Q: The target is a DUF2147 domain-containing protein from Bacteroidota, possibly a single domain of it, and the binder is a nanobody, numbered sequentially along its chain.

Target sequence: MKRYLILLLVVFASTATRAQNHADKIIGVWLNEEKTTKIEIFKNGSSYSGKVIWLAQLNDVNGNPRLDKNNPDPDKRNQKILGLTIITGLKYSKNKWSGGSIYGPNRGQYANCSLILKSSGELQITVTKGVFSETKIWTKI

Starting nanobody: QVQLVESGGALVQPGGSLRLSCAASGFESRYLGTRWYRQAPGKEREWVAGMDPWLASLSYEDSVKGRFTISRDDARNTVYLQMNSLKPEDTAVYYCNVHKMTEYWGQGTQVTVSS

Predicted starting complex, target first:
């Protein structure tokens, strides 16, 4: 009786640890499929966020750092795209990170996003806005 | 009815220029990332350039930076690869690729640079 209870507790603890360890596997630096942007995914409280840490085109045509000039909030249009947190609100459940928001500086628009970590180690990103949907592959760096 | 068609491949001399086209039909491609790849005989397919309409606009493989320029014409639903200062090592079949819900590839267009 007590040996079975101890064994069950170890199994439950190990399962919870593995689920938590799997949820954190998206933490790190990822290169988008177009190889234009590196995003650092990090844990923010109970959710996951993503920050732009590298751009293939750092500067605009005038040699100045690219700015978030199309942001719907006029007060944010002078902020740099480099360093911008563009993914927020991802929560892990059942092998999927869901409920996220992704911001696209080039369009000045928000969309919904979700992630699946493939067995290959690639990160599948699904971006949805209205009837429009796109699925891409990001690669860990 | 989703289709990508590459065109513009030709035989050119070293130092010449070509513009490849990737025309999309059956869907609006302006909101999707577009990628150019090439495959030389006996070699693995390699990434050449990418355009992401959401995050950052353009990226190029090191050996083509400054020589190749990716652009798009929204009215024609077409992405272009302008290739200048062509070298024999640019000889390959060039493919374009988009990823809606699944990946779509064109049939490829042959570029031959012969000295």
């Amino acid at each position: 009786m007590k040996r079975y209870l101890i064994l069950l507790l170890v199994v439950f603890a190990s399962t919870a640890t593995r689920a938590q360890n799997h949820a954190d596997k998206i933490i790190g630096v990822w290169l988008n499929e177009e190889k234009t942007t590196k995003i650092e995914i990090f844990k923010n409280g109970s959710s996951y966020s993503g920050k732009v840490i590298w751009l293939a085109q750092l500067n605009d045509v005038n040699g100045n750092p690219r700015l978030d000039k199309n942001n719907p909030d006029p007060d944010k249009r002078n902020q740099k795209i480099l360093g911008l947190t563009i993914i927020t609100g991802l929560k892990y459940s059942k092998n999927k990170w869901s409920g996220g928001s992704i911001y696209g500086p080039n369009r000045g628009q928000y969309a919904n996003c979700s992630l699946i970590l493939k067995s290959s180690g690639e990160l599948q990103i699904t971006v949805t806005k209205g009837v429009f949907s796109e699925t891409k592959i990001w690669t860990k760096i | 009815q989703v289709q990508l068609v590459e065109s513009g491949g030709a035989l050119v001399q070293p130092g010449g220029s070509l513009r490849l086209s990737c025309a999309a039909s059956g869907f609006e491609s302006r909101y999707l990332g577009t990628r150019w790849y090439r495959q030389a005989p006996g070699k693995e397919r390699e990434w050449v350039a990418g355009m992401d309409p959401w995050l950052a606009s353009l990226s190029y493989e090191d050996s083509v930076k400054g020589r190749f320029t990716i652009s798009r014409d929204d009215a024609r639903n077409t992405v272009y690869l302008q290739m200048n200062s062509l070298k024999p090592e640019d000889t390959a079949v060039y493919y374009c690729n988009v990823h809606k819900m699944t990946e779509y590839w064109g049939q490829g267009t042959q570029v031959t640079v012969s000295s």

How does this design sit?

A: All structures and binding outcomes here are computed, not measured. In CDR1, binder Arg35 forms salt bridges with target Glu33 and Glu34. CDR2 lies against the target loops around Lys35 and Asn106. In CDR3, binder Lys100 pairs backbone to backbone with target Thr135.

Q: What does the mutation W54L do in CDR2?

A: Binder Trp54 rests against target Gly104, Arg107, Gln109 and Ala111, with a backbone hydrogen bond to Asn106. Predicted binding is stronger with leucine, so this candidate becomes the parent sequence, the base for further mutations. Leu54 keeps the backbone bond and contacts target Ile102 and Gly104. A compact aliphatic group may suit that nonpolar patch, even though binder Asp52 loses its bonds to target Asn32 and Lys136.

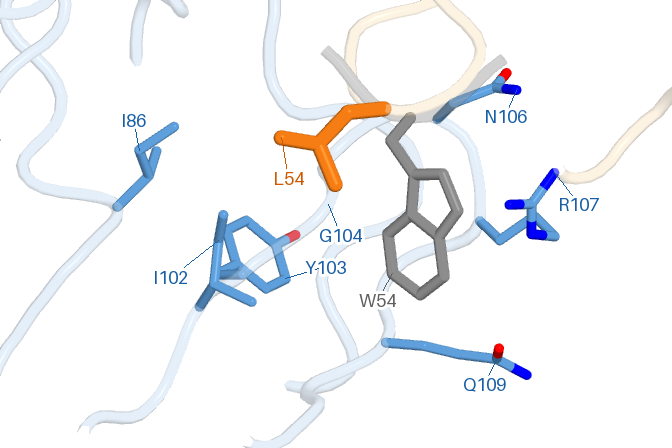
W54L near target Ile102, Gly104 and Asn106, with the old side chain gray, the new one orange and target residues blue. Only one of the repeated predictions is pictured each time, with dashes for its possible hydrogen bonds; the text counts only contacts that most of the models share.

Q: What about G50P, also in CDR2?

A: Binder Gly50 only grazes target Glu34 and Thr36. The candidate is a much poorer predicted binder and is dropped. It has no reliable pose, perhaps because proline's ring needs more room and distorts the strand.

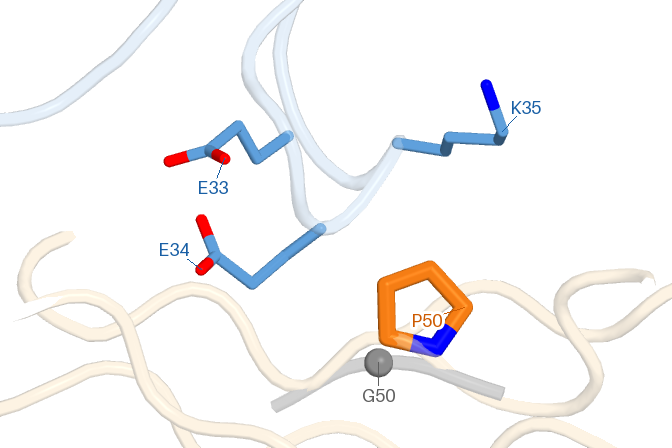
G50P overlaid on the parent's pose, near target Glu33, Glu34 and Lys35.

Q: And Y31D with R35E in CDR1?

A: Binder Tyr31 leans on target Arg107 and Phe132, while Arg35 touches Glu33 and forms a salt bridge with Glu34. The pair is expected to hurt badly, so the parent stays. No dependable placement emerges. Putting an acid opposite two target glutamates probably causes repulsion, though losing the aromatic ring could matter too.

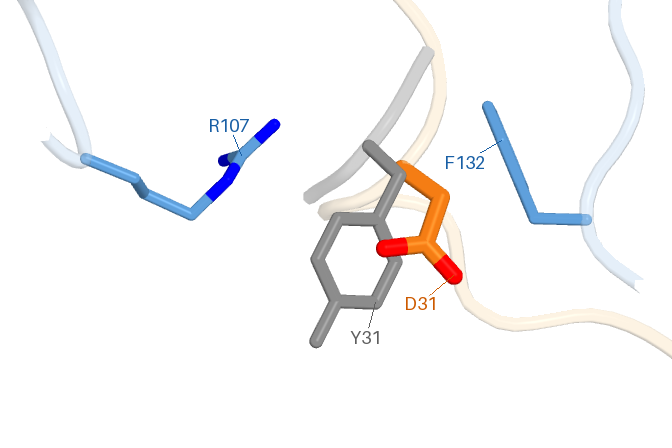
Y31D overlaid on the parent's pose, near target Arg107 and Phe132.

Q: How do L32S, L55P and S57T fare together?

A: Binder Leu32 contacts target Phe132 and Glu134. Binder Leu55 contacts target Thr37 and Pro105, and its backbone hydrogen-bonds to Arg66. Binder Ser57 touches target Thr36 and also bonds to Arg66. Predicted binding is far weaker, and the candidate is set aside. Its pose is uncertain. Removing two leucines plausibly costs nonpolar contact, but no single mutation can be blamed.

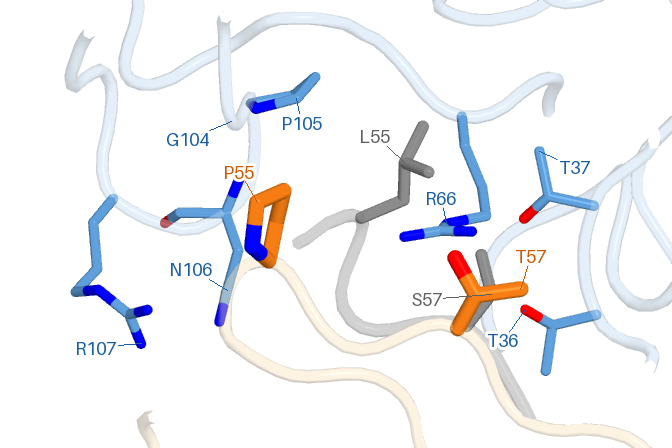
L55P and S57T overlaid on the parent's pose, near target Thr37, Arg66 and Pro105.

Q: What happens with L55A alone?

A: This shortens the binder side chain lying against target Thr37 and Pro105. The candidate is expected to be a much weaker binder and is not kept. It cannot be placed with confidence. Alanine can still make a backbone hydrogen bond, so leucine's nonpolar bulk is probably what matters.

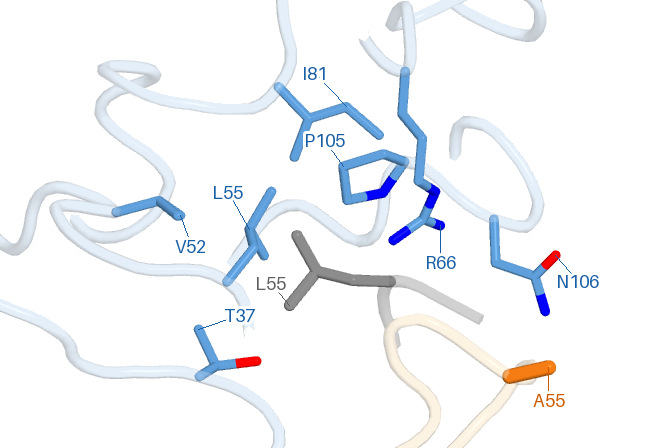
L55A overlaid on the parent's pose, near target Thr37, Ile81 and Pro105.

Q: What does S59Y do at the end of CDR2?

A: Binder Ser59 hydrogen-bonds to the backbone of target Lys35 and touches Thr36. Tyrosine is expected to hurt greatly, leaving the parent unchanged. There is no trustworthy pose. Serine's hydroxyl sits close to the target's main chain, where a large ring probably cannot make the same bond.

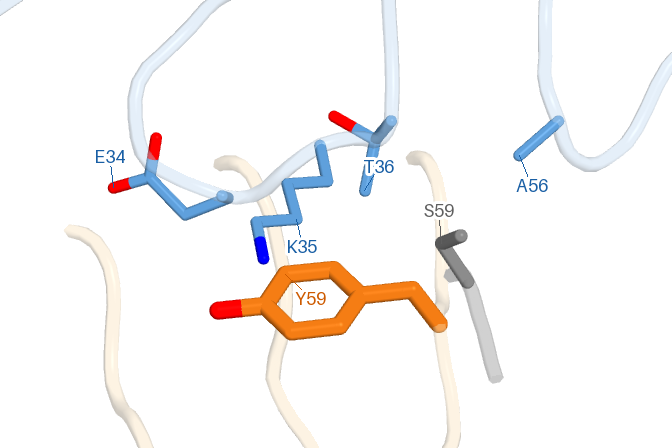
S59Y near target Glu34, Lys35 and Thr36.

Q: How about G50R?

A: Binder Gly50 lies at the edge of contact with target Glu34 and Thr36. Predicted binding is much weaker, so glycine stays. The pose is unresolved. Although a positive charge might seem suited to the acidic loop, both arginine and proline fare poorly, which suggests little room for a side chain.

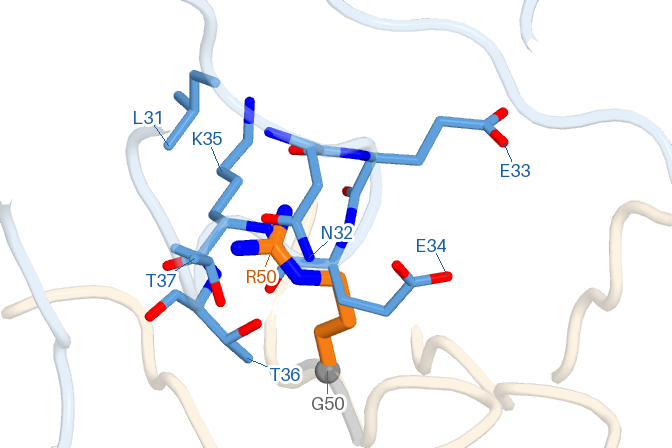
G50R overlaid on the parent's pose, near target Glu33, Glu34 and Thr36.

Q: And D52N with A56L in CDR2?

A: Binder Asp52 sits against target Thr36 and the like-charged Glu34. Binder Ala56 touches target Asn106, and its backbone bonds to Arg66. This candidate is a far poorer predicted binder and is discarded. No clear binding arrangement appears. Any relief of charge repulsion may be outweighed by crowding at position 56, or aspartate may help shape the loop.

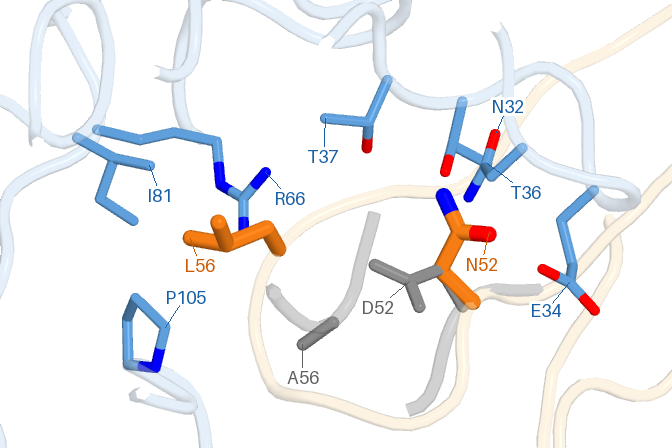
A56L and D52N overlaid on the parent's pose, near target Glu34, Thr36 and Arg66.

Q: What comes of L58T in CDR2 with H99R in CDR3?

A: Binder Leu58 bonds through its backbone to target Gln57, while His99 hydrogen-bonds to target Glu33 and touches Ile137. The candidate is expected to be a much stronger binder and becomes the parent sequence. Thr58 keeps the backbone bond. Arg99 forms a salt bridge with target Glu33 and lies along Thr135, Lys136 and Ile137, and binder Met101 gains contact with target Glu134. The long, positive side chain is a plausible explanation, though neither mutation appears alone.

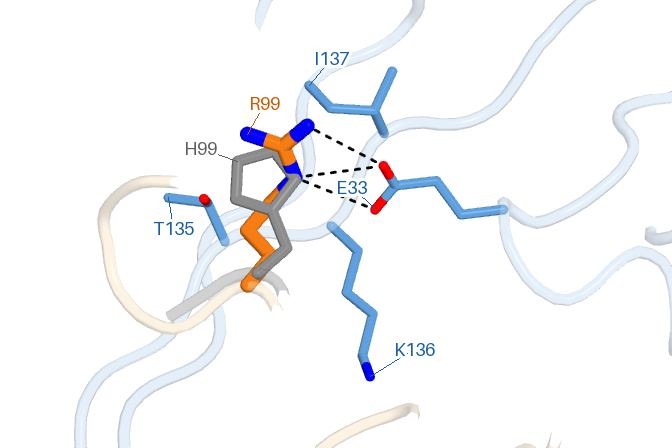
H99R near target Glu33, Thr135, Lys136 and Ile137.

Q: What about R35Y, S59G and R99K together?

A: Binder Arg35 pairs with target Glu33 and Glu34, Arg99 with Glu33, and Ser59 with the Lys35 backbone. Predicted binding is far weaker, so none is carried forward. The pose is too uncertain to interpret. Tyrosine removes a charge and glycine a hydroxyl, so the result says little about whether lysine could replace Arg99.

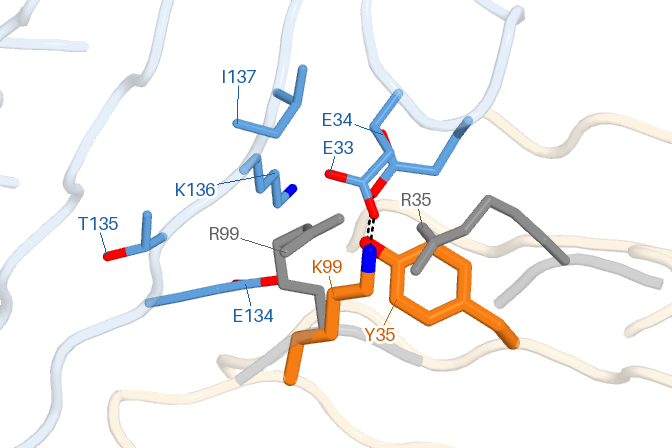
R99K and R35Y near target Glu33, Glu34 and Ile137.

Q: How do A56G, S57L and T58I fare in CDR2?

A: Binder Ala56 touches target Asn106, Ser57 touches Thr36 and bonds to Arg66, and Thr58 makes the backbone bond to Gln57. Together they are expected to help, and this candidate becomes the parent sequence. Binder Leu57 now nestles against target Thr36, Leu55 and Arg66. Gly56 only skims target Asn106, and Ile58 keeps the backbone bond. Added nonpolar contact may outweigh the hydrogen bonds to target Arg66 lost from binder positions 55 and 57, but the three mutations cannot be separated.

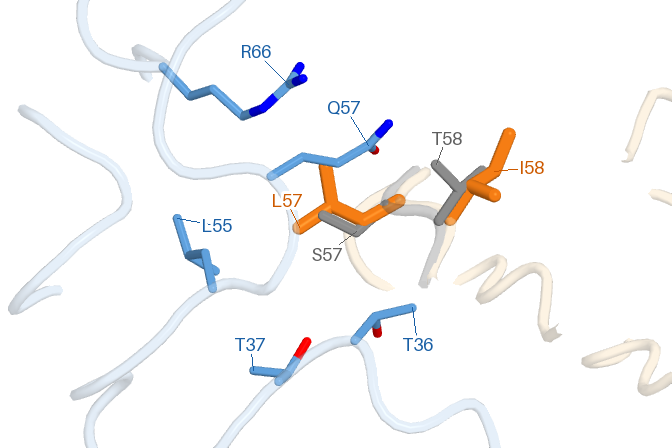
S57L and T58I near target Thr36, Leu55, Gln57 and Arg66.

Q: And D52H, G56T and S59Q?

A: Binder Asp52 lies against target Glu34 and Thr36, Gly56 brushes Asn106, and Ser59 bonds to the Lys35 backbone. The result is a much poorer predicted binder, and the parent stands. No convincing pose is found. All three residues grow, which may crowd CDR2 against the target.

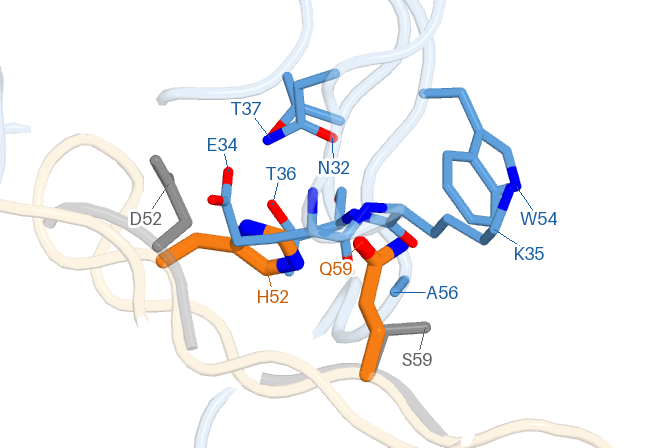
D52H and S59Q overlaid on the parent's pose, near target Glu34, Lys35 and Thr36.

Q: What does R35Y with D52T do?

A: Both binder residues face target Glu34, Arg35 with an opposite charge and Asp52 with a like one. Arg35 also pairs with target Glu33. The combination is expected to hurt severely and is dropped. Its placement is unreliable. Losing the salt bridges is a likely cause, although every candidate that replaces Asp52 also fares poorly.

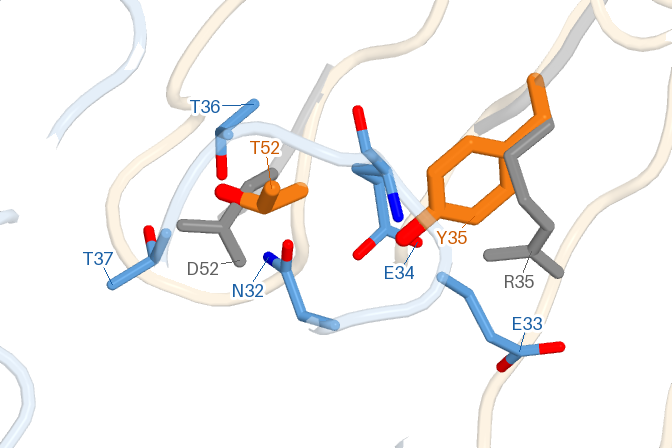
D52T and R35Y overlaid on the parent's pose, near target Glu33, Glu34 and Thr36.

Q: What about G33N in CDR1 with G56R in CDR2?

A: Binder Gly33 and Gly56 make only glancing contact with target Glu34 and Asn106, respectively. Predicted binding is much weaker, so both glycines stay. Yet binder Asn33 hydrogen-bonds to target Glu34, and binder Arg56 to target Asn106. These contacts do not explain the result, though replacing glycines might strain the loops.

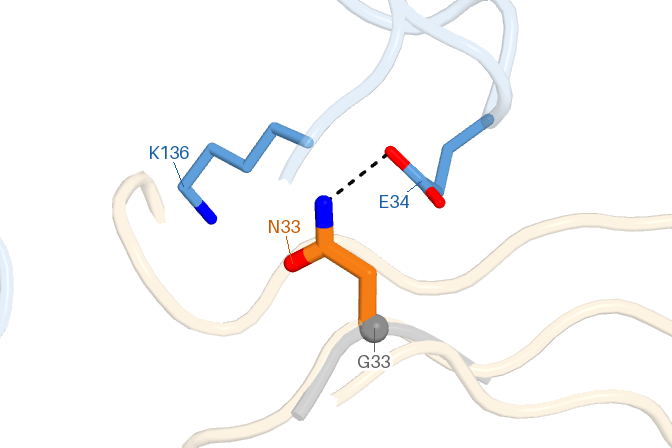
G33N near target Glu34 and Lys136.

Q: And S59L?

A: Binder Ser59 bonds to the backbone of target Lys35 and touches Thr36. This candidate is expected to be a far weaker binder and is not kept. Leu59 contacts target Lys35 and Ala56 but cannot make the hydrogen bond. Among other shifts, binder Trp47 loses contact with target Glu34, and binder Asp52 with target Thr36. Since tyrosine also fares poorly, as do candidates containing glycine or glutamine here, a small hydroxyl side chain seems the best fit.

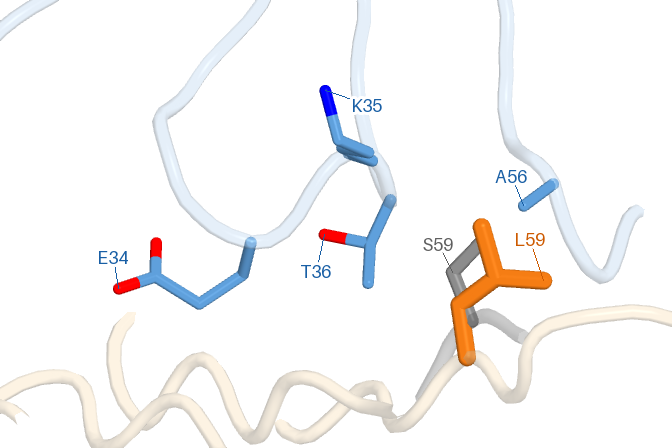
S59L near target Lys35, Thr36 and Ala56.

Q: Which design is best overall?

A: The current parent sequence, which differs from the start by W54L, A56G, S57L, L58I and H99R. Its predicted binding is far stronger, and its interface is modelled with confidence.

Final nanobody: QVQLVESGGALVQPGGSLRLSCAASGFESRYLGTRWYRQAPGKEREWVAGMDPLLGLISYEDSVKGRFTISRDDARNTVYLQMNSLKPEDTAVYYCNVRKMTEYWGQGTQVTVSS

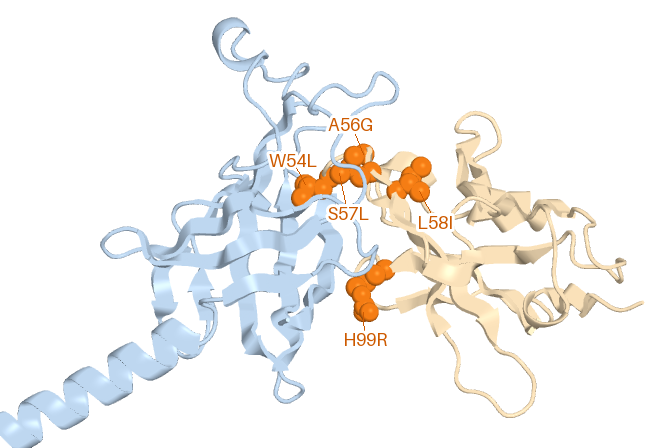
The final complex, with the target pale blue, the binder pale orange and the side chains that differ from the start as orange spheres.

Q: What does this target want from a binder?

A: The predictions favor positive side chains facing target Glu33 and Glu34, supplied by binder Arg35 and Arg99. They also favor leucines in CDR2: binder Leu54 against target Ile102 and Gly104, binder Leu55 against target Ile81 and Pro105, and binder Leu57 against target Thr36 and Leu55. Binder Ser59 supplies a small hydroxyl for the target's Lys35 backbone. Main-chain hydrogen bonds link binder positions 54, 58 and 100 to target Asn106, Gln57 and Thr135, respectively.

Single mutations support the choices at binder positions 50, 54, 55 and 59 most directly, and they argue against replacing Gly50, shrinking Leu55 or enlarging Ser59. With less certainty, the predictions disfavor removing Arg35's charge, adding bulk at binder positions 33 and 56, or replacing Asp52, despite its like-charged neighbor on the target.